Scientist: A loop aspartate, paired with an antibody lysine, stands out in this site on a helix-turn-helix type 11 domain-containing protein from Bacteroidales.

The target is: MKRIDLKKVLRMDFMIQHRCTGTPVEFAKKLELSRSVLFEYLAYLRYDLGIDILYDKYQCTYHYDGTNLYTALGLTPESNN

The starting antibody Fv is: VH: QVQLVQSGAEVKKPGSSVKVSCKASGGNFDDYSISWVRQAPGQGLEYLGWIYPVRGSTKYNEKFKGRVTITADKSTSTAYMELSSLRSEDTAVYYCARKDIPEYSTHAVLYWGQGTMVTVSS VL: DVVMTQSPLSLPVTLGQPASISCRSSQSLADYSGISYLYWFQQRPGQSPRRLIYKASNRESGVPDRFSGSGSGTDFTLKISRVEAEDVGVYYCMQDYYEPRTFGQGTKLEIK

Structure prediction before any mutation:
């Protein structure tokens, strides 16, 4: 069974929504994760929750292409700052 | 470069099931999603659900209330949509659509199958 | 479910003239950063749908520049600056922000 740190997942969602993740190396560092663990978290969001996550190489950030963590879970994102 | 080929037209009786296949050639089967959409004659598009074959996760439109099952076979690069308890209202062209999400892309790439006509009649 | 409402449902247009199709959603499709997850599709007679516009205003690769999308939140517009014979077909808006994805009713574009 894979252990997921919910606080890190919520922080990931916030940073992806705000387009402020940085490069994969920077994103992992900001979350206090190794790159391999970061990629496991991204894979969970992408393939287990069905959230489309892209990487913009010019802005150096991950971003969503549709649903985010909140709308994938059936929550209303307008109350999320 | 990616082509999606769907199985052939089917004629079914009410109460039976149909399973439509969608085979991909080219591309990597593990790095994409497959969605299913239908279109009744003379009507608009209606979303059925999706699958991410890497982990087999699925999501369905609640309108179909467990009548739809979407699966994938990685060894053959084929996704399937099965619709059970068929009704005359289920007569439609069924499309698969593949969404590729390359790691370094500004947007997802979208491919469509040719469509499969499913006719439900007594 | 998010309801997508298109107007008009039938659009006869003279060749070379502009065309405009509007789409309204029952809920805002904009995320925190102001990106609206609204998509436009074209379905030519007898063909599969084809995506024209992603995220409200971005033209898909291979789509002629006479197609443009605009709008945000709940109100969106697809414009064709100069209609050509190959543009005949049905145009759909779709939202991909809330599950399930939902489509507008479609707008049938015809040459008159």
């Amino acid at each position: 069974m894979k252990r997921i740190d919910l606080k890190k997942v919520l922080r990931m969602d916030f940073m992806i929504q705000h387009r402020c993740t940085g490069t994969p190396v920077e994103f992992a560092k900001k979350l206090e994760l190794s790159r391999s663990v970061l990629f496991e978290y991204l894979a969970y969001l992408r393939y287990d929750l069905g959230i489309d996550i892209l990487y913009d190489k010019y802005q150096c950030t991950y971003h969503y292409d549709g649903t985010n963590l909140y709308t994938a879970l059936g929550l209303t994102p307008e109350s999320n700052n | 470069q990616v082509q999606l080929v769907q199985s052939g037209a089917e004629v079914k009786k009410p109460g039976s099931s149909v399973k439509v296949s969608c085979k991909a050639s080219g591309g990597n089967f593990d790095d994409y999603s497959i969605s299913w959409v239908r279109q009744a004659p003379g009507q608009g598009l209606e979303y059925l659900g999706w699958i991410y074959p890497v982990r087999g996760s699925t999501k369905y439109n609640e309108k179909f209330k467990g009548r739809v099952t979407i699966t994938a076979d990685k060894s053959t690069s084929t996704a399937y949509m099965e619709l059970s308890s068929l009704r005359s209202e289920d007569t439609a062209v069924y499309y698969c659509a593949r969404k590729d999400i390359p790691e370094y892309s500004t947007h997802a790439v979208l491919y469509w199958g040719q469509g499969t006509m499913v006719t439900v009649s007594s | 479910d998010v309801v997508m409402t298109q107007s008009p449902l039938s659009l006869p247009v003279t060749l070379g003239q502009p065309a405009s199709i509007s789409c309204r959603s029952s809920q805002s499709l904009a995320d925190y950063s102001g990106i609206s997850y609204l998509y436009w599709f074209q379905q030519r007679p007898g063909q599969s749908p084809r995506r024209l516009i992603y995220k409200a205003s971005n033209r898909e690769s291979g789509v002629p520049d006479r197609f443009s999308g605009s709008g945000s939140g709940t109100d969106f517009t697809l414009k064709i600056s100069r209609v050509e014979a190959e543009d005949v077909g049905v145009y759909y808006c779709m939202q991909d922000y809330y599950e399930p994805r939902t489509f507008g009713q479609g707008t049938k574009l015809e040459i008159k």

Colleague: That is target Asp65, with each chain numbered sequentially rather than by an antibody scheme. All structures and outcomes here are computed, not measured.

Scientist: What does heavy V54R + heavy S57T + light Y32A do?

Colleague: It is predicted to bind better and becomes the working design. In CDR-H2, Arg54 still lies against target Tyr47, and Thr57 keeps a hydrogen bond to that residue's backbone but leaves Asp48. In CDR-L1, Ala32 still meets target His18. Heavy Lys99 gains a bond to target Asp65's backbone, while light Tyr37 loses one to Tyr64's. No single substitution can be credited.

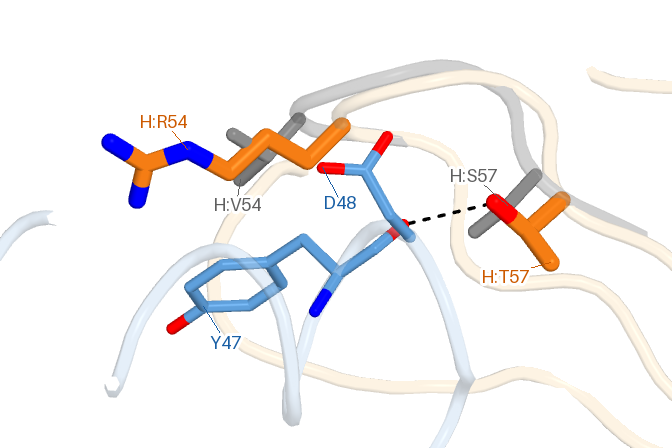
Heavy S57T + V54R beside target Tyr47 and Asp48, with old side chains gray, new ones orange and target residues blue. Dashes in these pictures mark polar contacts in a single prediction; the description keeps to bonds found in a majority of the models.

Scientist: And light R101L, in CDR-L3?

Colleague: It is far inferior by the score. Arginine only grazes target Asp52, yet with leucine no reliable complex emerges. Positive charge near that carboxylate may matter.

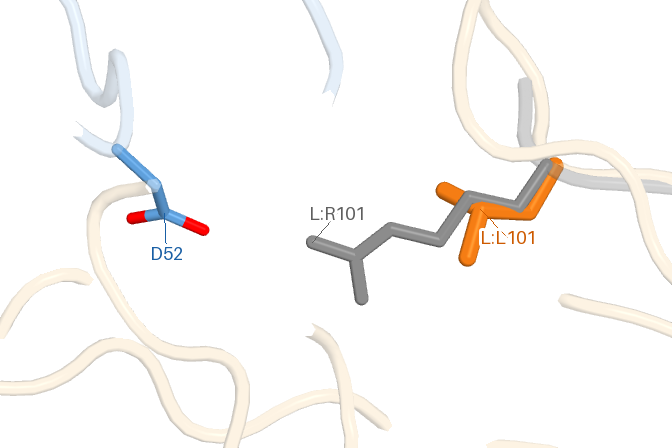
Light R101L, overlaid on the earlier pose, near target Asp52.

Scientist: What about light Y97R, in the same loop?

Colleague: Predicted binding is reduced. Tyrosine hydrogen-bonds to target Asn68, bonds through its backbone to Thr71, and rests against Thr71 and Pro77. Arginine merely skims this surface, and light Asp96 loses its backbone bond to target Thr67.

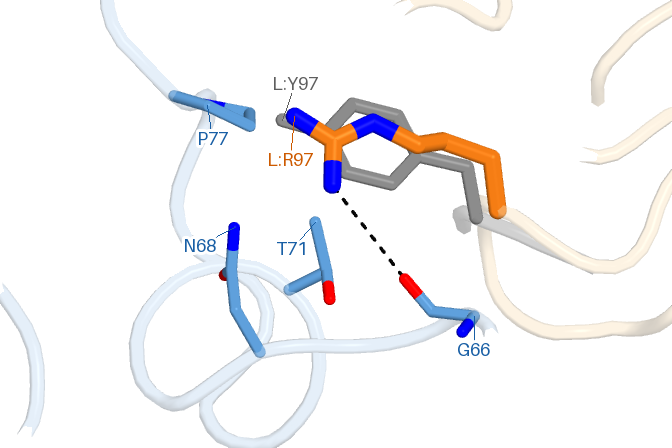
Light Y97R with target Gly66, Asn68, Thr71 and Pro77.

Scientist: How does heavy A108R fare in CDR-H3?

Colleague: It is predicted to weaken binding. Alanine scarcely reaches target Leu54 and Asp65, whereas arginine contacts both and forms a salt bridge with Asp65. However, heavy Lys99 loses its bonds to Asp65, and light Lys55 its bond to target His63. The newcomer seems to displace established partners.

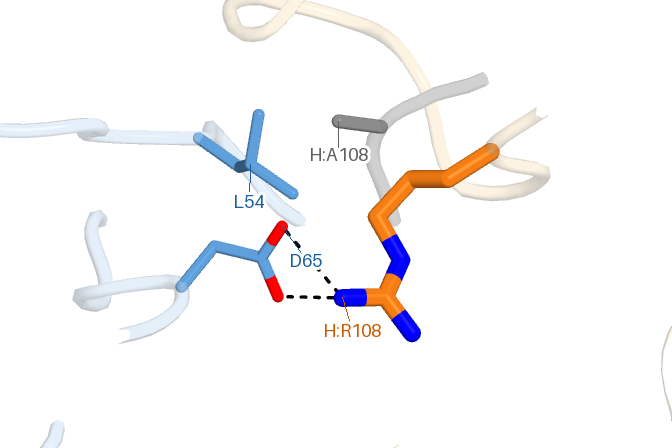
Heavy A108R with target Leu54 and Asp65.

Scientist: Suppose the candidate is light Y97L?

Colleague: Predicted binding is essentially unchanged, and tyrosine stays. Leucine gives up target Asn68 and Pro77 but keeps the backbone bond and packing with Thr71, suggesting that Thr71 is the more important partner.

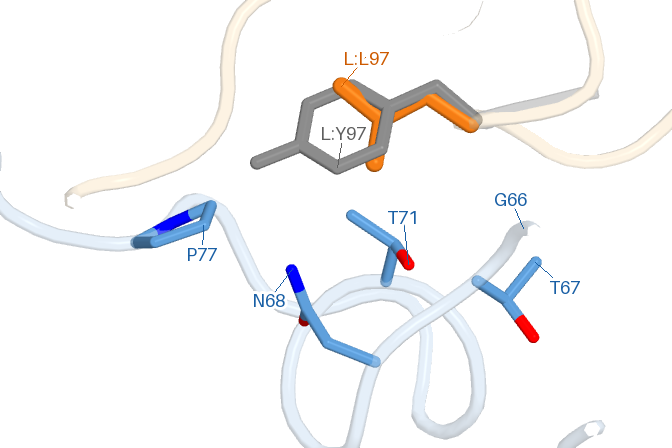
Light Y97L with target Asn68, Thr71 and Pro77.

Scientist: What happens with light Y37R, in CDR-L1?

Colleague: It is predicted to bind far worse. The ring lies over target Asp65 and Gly66; arginine instead hydrogen-bonds to the backbone of Tyr64 and Gly66. Meanwhile, CDR-L3 loses bonds to target Thr67 and Asn68 and packing against Thr71, which probably outweighs the gain.

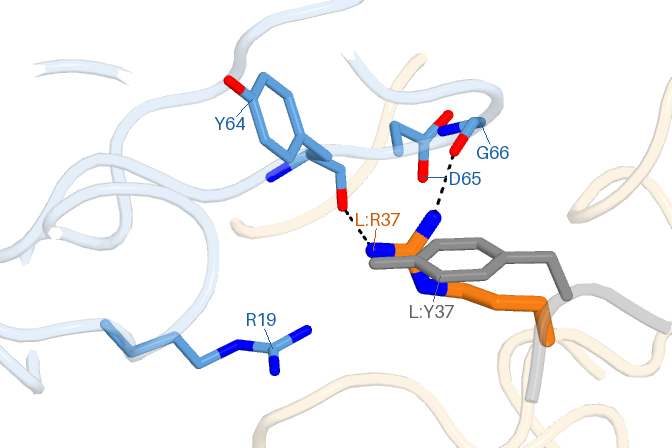
Light Y37R with target Tyr64, Asp65 and Gly66.

Scientist: And heavy T106Y, in CDR-H3?

Colleague: It is predicted to be neutral and is not kept. Either side chain rests against target Asp56, so the extra bulk apparently adds little.

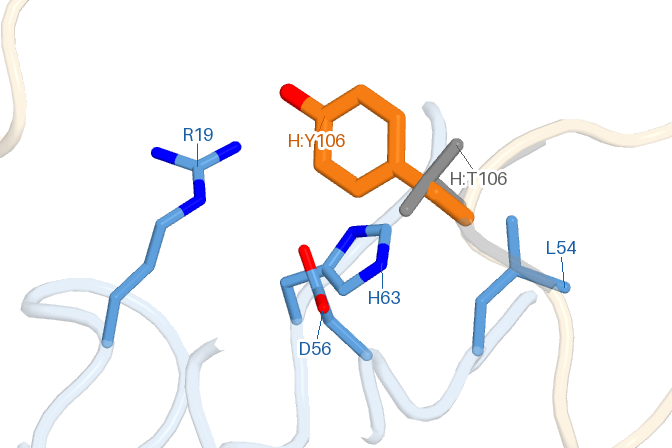
Heavy T106Y with target Leu54, Asp56 and His63.

Scientist: What does light D96S do in CDR-L3?

Colleague: Predicted binding is improved, so serine joins the working design. The backbone bond to target Thr67 persists, and light Tyr39 gains a hydrogen bond to target Asp65. In the starting design, light Asp96 sits near target Asp52, so removing its charge plausibly eases repulsion from this acidic patch.

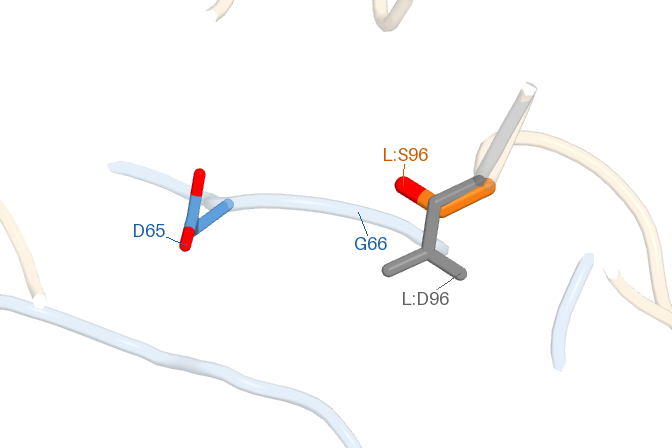
Light D96S with target Asp65 and Gly66.

Scientist: How about light Y37H?

Colleague: It is about level by the score, so tyrosine remains. Histidine still covers target Asp65 and Gly66, trading contact with Tyr64 for a bond to Gly66's backbone. Given arginine's result, a flat ring seems to suit this spot.

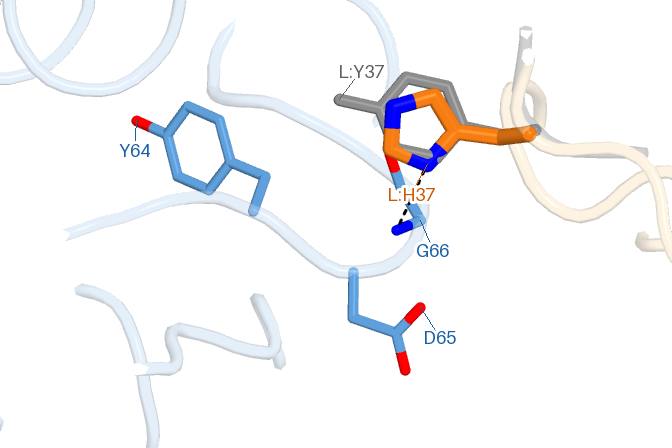
Light Y37H with target Tyr64, Asp65 and Gly66.

Scientist: And light E99I, in CDR-L3?

Colleague: It is predicted to strengthen binding and is carried forward. Glutamate only brushes target Thr67, while isoleucine settles against Thr67 and Ala72, whose methyl groups probably favor a nonpolar neighbor. Heavy Tyr52 and Lys59 gain bonds to the target backbone at Gly50 and Leu49, respectively, though some CDR-H2 packing is lost.

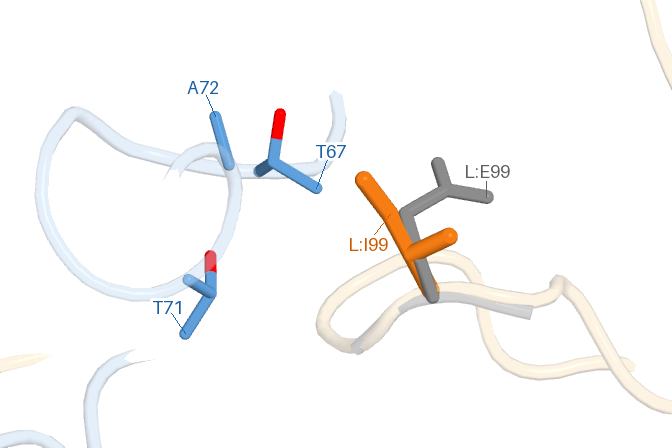
Light E99I with target Thr67, Thr71 and Ala72.

Scientist: What of heavy D31M + light Y97F + light Y98S?

Colleague: Together they are predicted to be strongly deleterious. In CDR-H1, methionine presses against target Tyr47, which aspartate hardly reaches. But light Phe97 and Ser98 make no lasting contact, whereas both tyrosines meet target Thr71. The pose shifts and heavy-chain hydrogen bonds disappear. This candidate alone cannot apportion the blame.

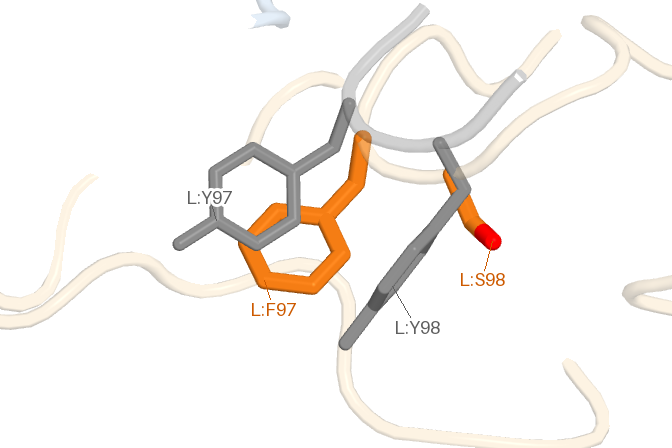
Light Y97F + Y98S, with the old binder overlaid on the new pose and no target residue close enough to draw.

Scientist: What about light L29V, in CDR-L1?

Colleague: It is predicted to bind about as well, and leucine is retained. Neither residue consistently touches the target.

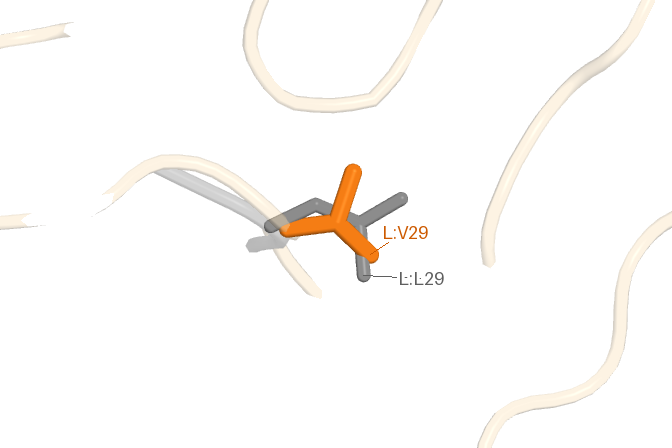
Light L29V, with no target residue close enough to draw.

Scientist: And heavy T106I + light K55R + light Y97H?

Colleague: The combination is predicted to be neutral and is not adopted. Heavy Ile106 keeps contact with target Asp56. In CDR-L2, Arg55 exchanges hydrogen bonds to target His63 and Tyr64 for a salt bridge with Asp65, remaining near the like-charged Arg19. Light His97 swaps target Asn68 and Pro77 for a bond to Gly66's backbone, but preserves the hold on Thr71. Individual effects could be cancelling.

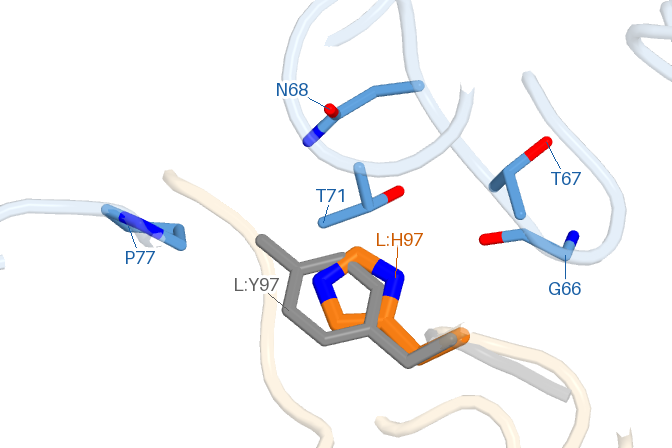
Light Y97H with target Gly66, Asn68, Thr71 and Pro77.

Scientist: How does light Y98T fare in CDR-L3?

Colleague: Predicted binding is sharply reduced. Tyrosine leans on target Thr71, which the shorter threonine hardly reaches. Light Tyr97 also loses its bond to target Asn68, and heavy Lys59 its bond to target Leu49. The large ring may help seat the wider interface.

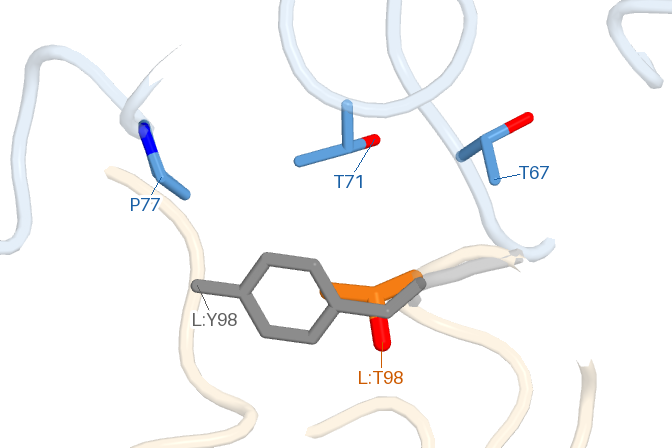
Light Y98T with target Thr67, Thr71 and Pro77.

Scientist: What does light D31H do in CDR-L1?

Colleague: This candidate is markedly inferior by the score. Aspartate just grazes target Gln17; histidine packs against it and bonds to its backbone. Light Ile99 loses target Ala72, but the contacts do not readily explain so large a drop.

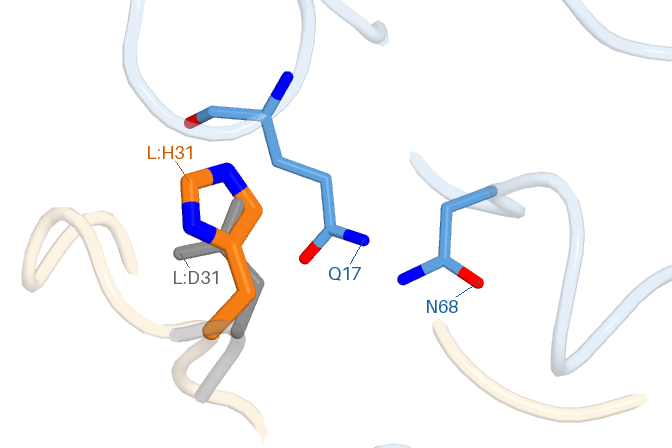
Light D31H with target Gln17 and Asn68.

Scientist: And heavy A108N?

Colleague: It is predicted to bind worse. Asparagine adds a hydrogen bond to target Asp65 that alanine lacks, while heavy Lys59 loses its bond to target Leu49. As with arginine, reaching Asp65 from here does not pay, perhaps because a small residue fits best.

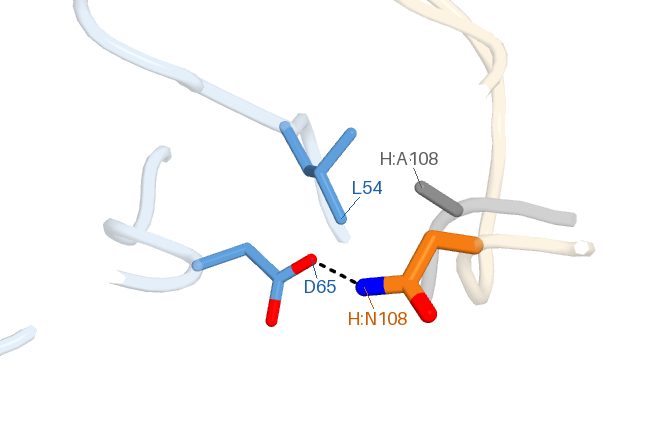
Heavy A108N with target Leu54 and Asp65.

Scientist: Which design is best overall?

Colleague: The one carrying heavy V54R + S57T and light Y32A + D96S + E99I. It is predicted to bind far better than the start, with a confidently modelled interface.

Its sequence is: VH: QVQLVQSGAEVKKPGSSVKVSCKASGGNFDDYSISWVRQAPGQGLEYLGWIYPRRGTTKYNEKFKGRVTITADKSTSTAYMELSSLRSEDTAVYYCARKDIPEYSTHAVLYWGQGTMVTVSS VL: DVVMTQSPLSLPVTLGQPASISCRSSQSLADASGISYLYWFQQRPGQSPRRLIYKASNRESGVPDRFSGSGSGTDFTLKISRVEAEDVGVYYCMQSYYIPRTFGQGTKLEIK

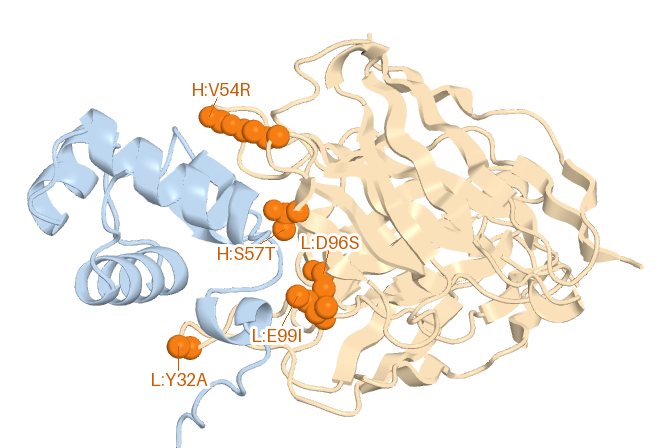
The whole final complex, with the target pale blue, the binder pale orange and side chains that differ from the start as orange spheres.

Scientist: So what does this target want from a binder?

Colleague: The predictions favor positive or hydrogen-bonding partners for target Asp52 and Asp65. In the final model, heavy Lys99 forms salt bridges with both, light Arg101 pairs with Asp52, and light Tyr39 bonds to Asp65. Nearby, the preference is for uncharged serine at light 96, a ring at light 37 and small alanine at heavy 108.

Around target Thr67, Thr71 and Ala72, the predictions favor packing: isoleucine at light 99, tyrosine at light 98, and a residue at light 97 that holds Thr71. CDR-H2 covers target Tyr47 and Asp48 with arginines and bonds to the neighboring backbone.

They argue against replacing light Arg101 with leucine, shrinking light Tyr98, enlarging heavy Ala108, or putting arginine at light 37 or 97 or histidine at light 31. A new hydrogen bond or salt bridge often brings no predicted gain when existing contacts are lost along the way.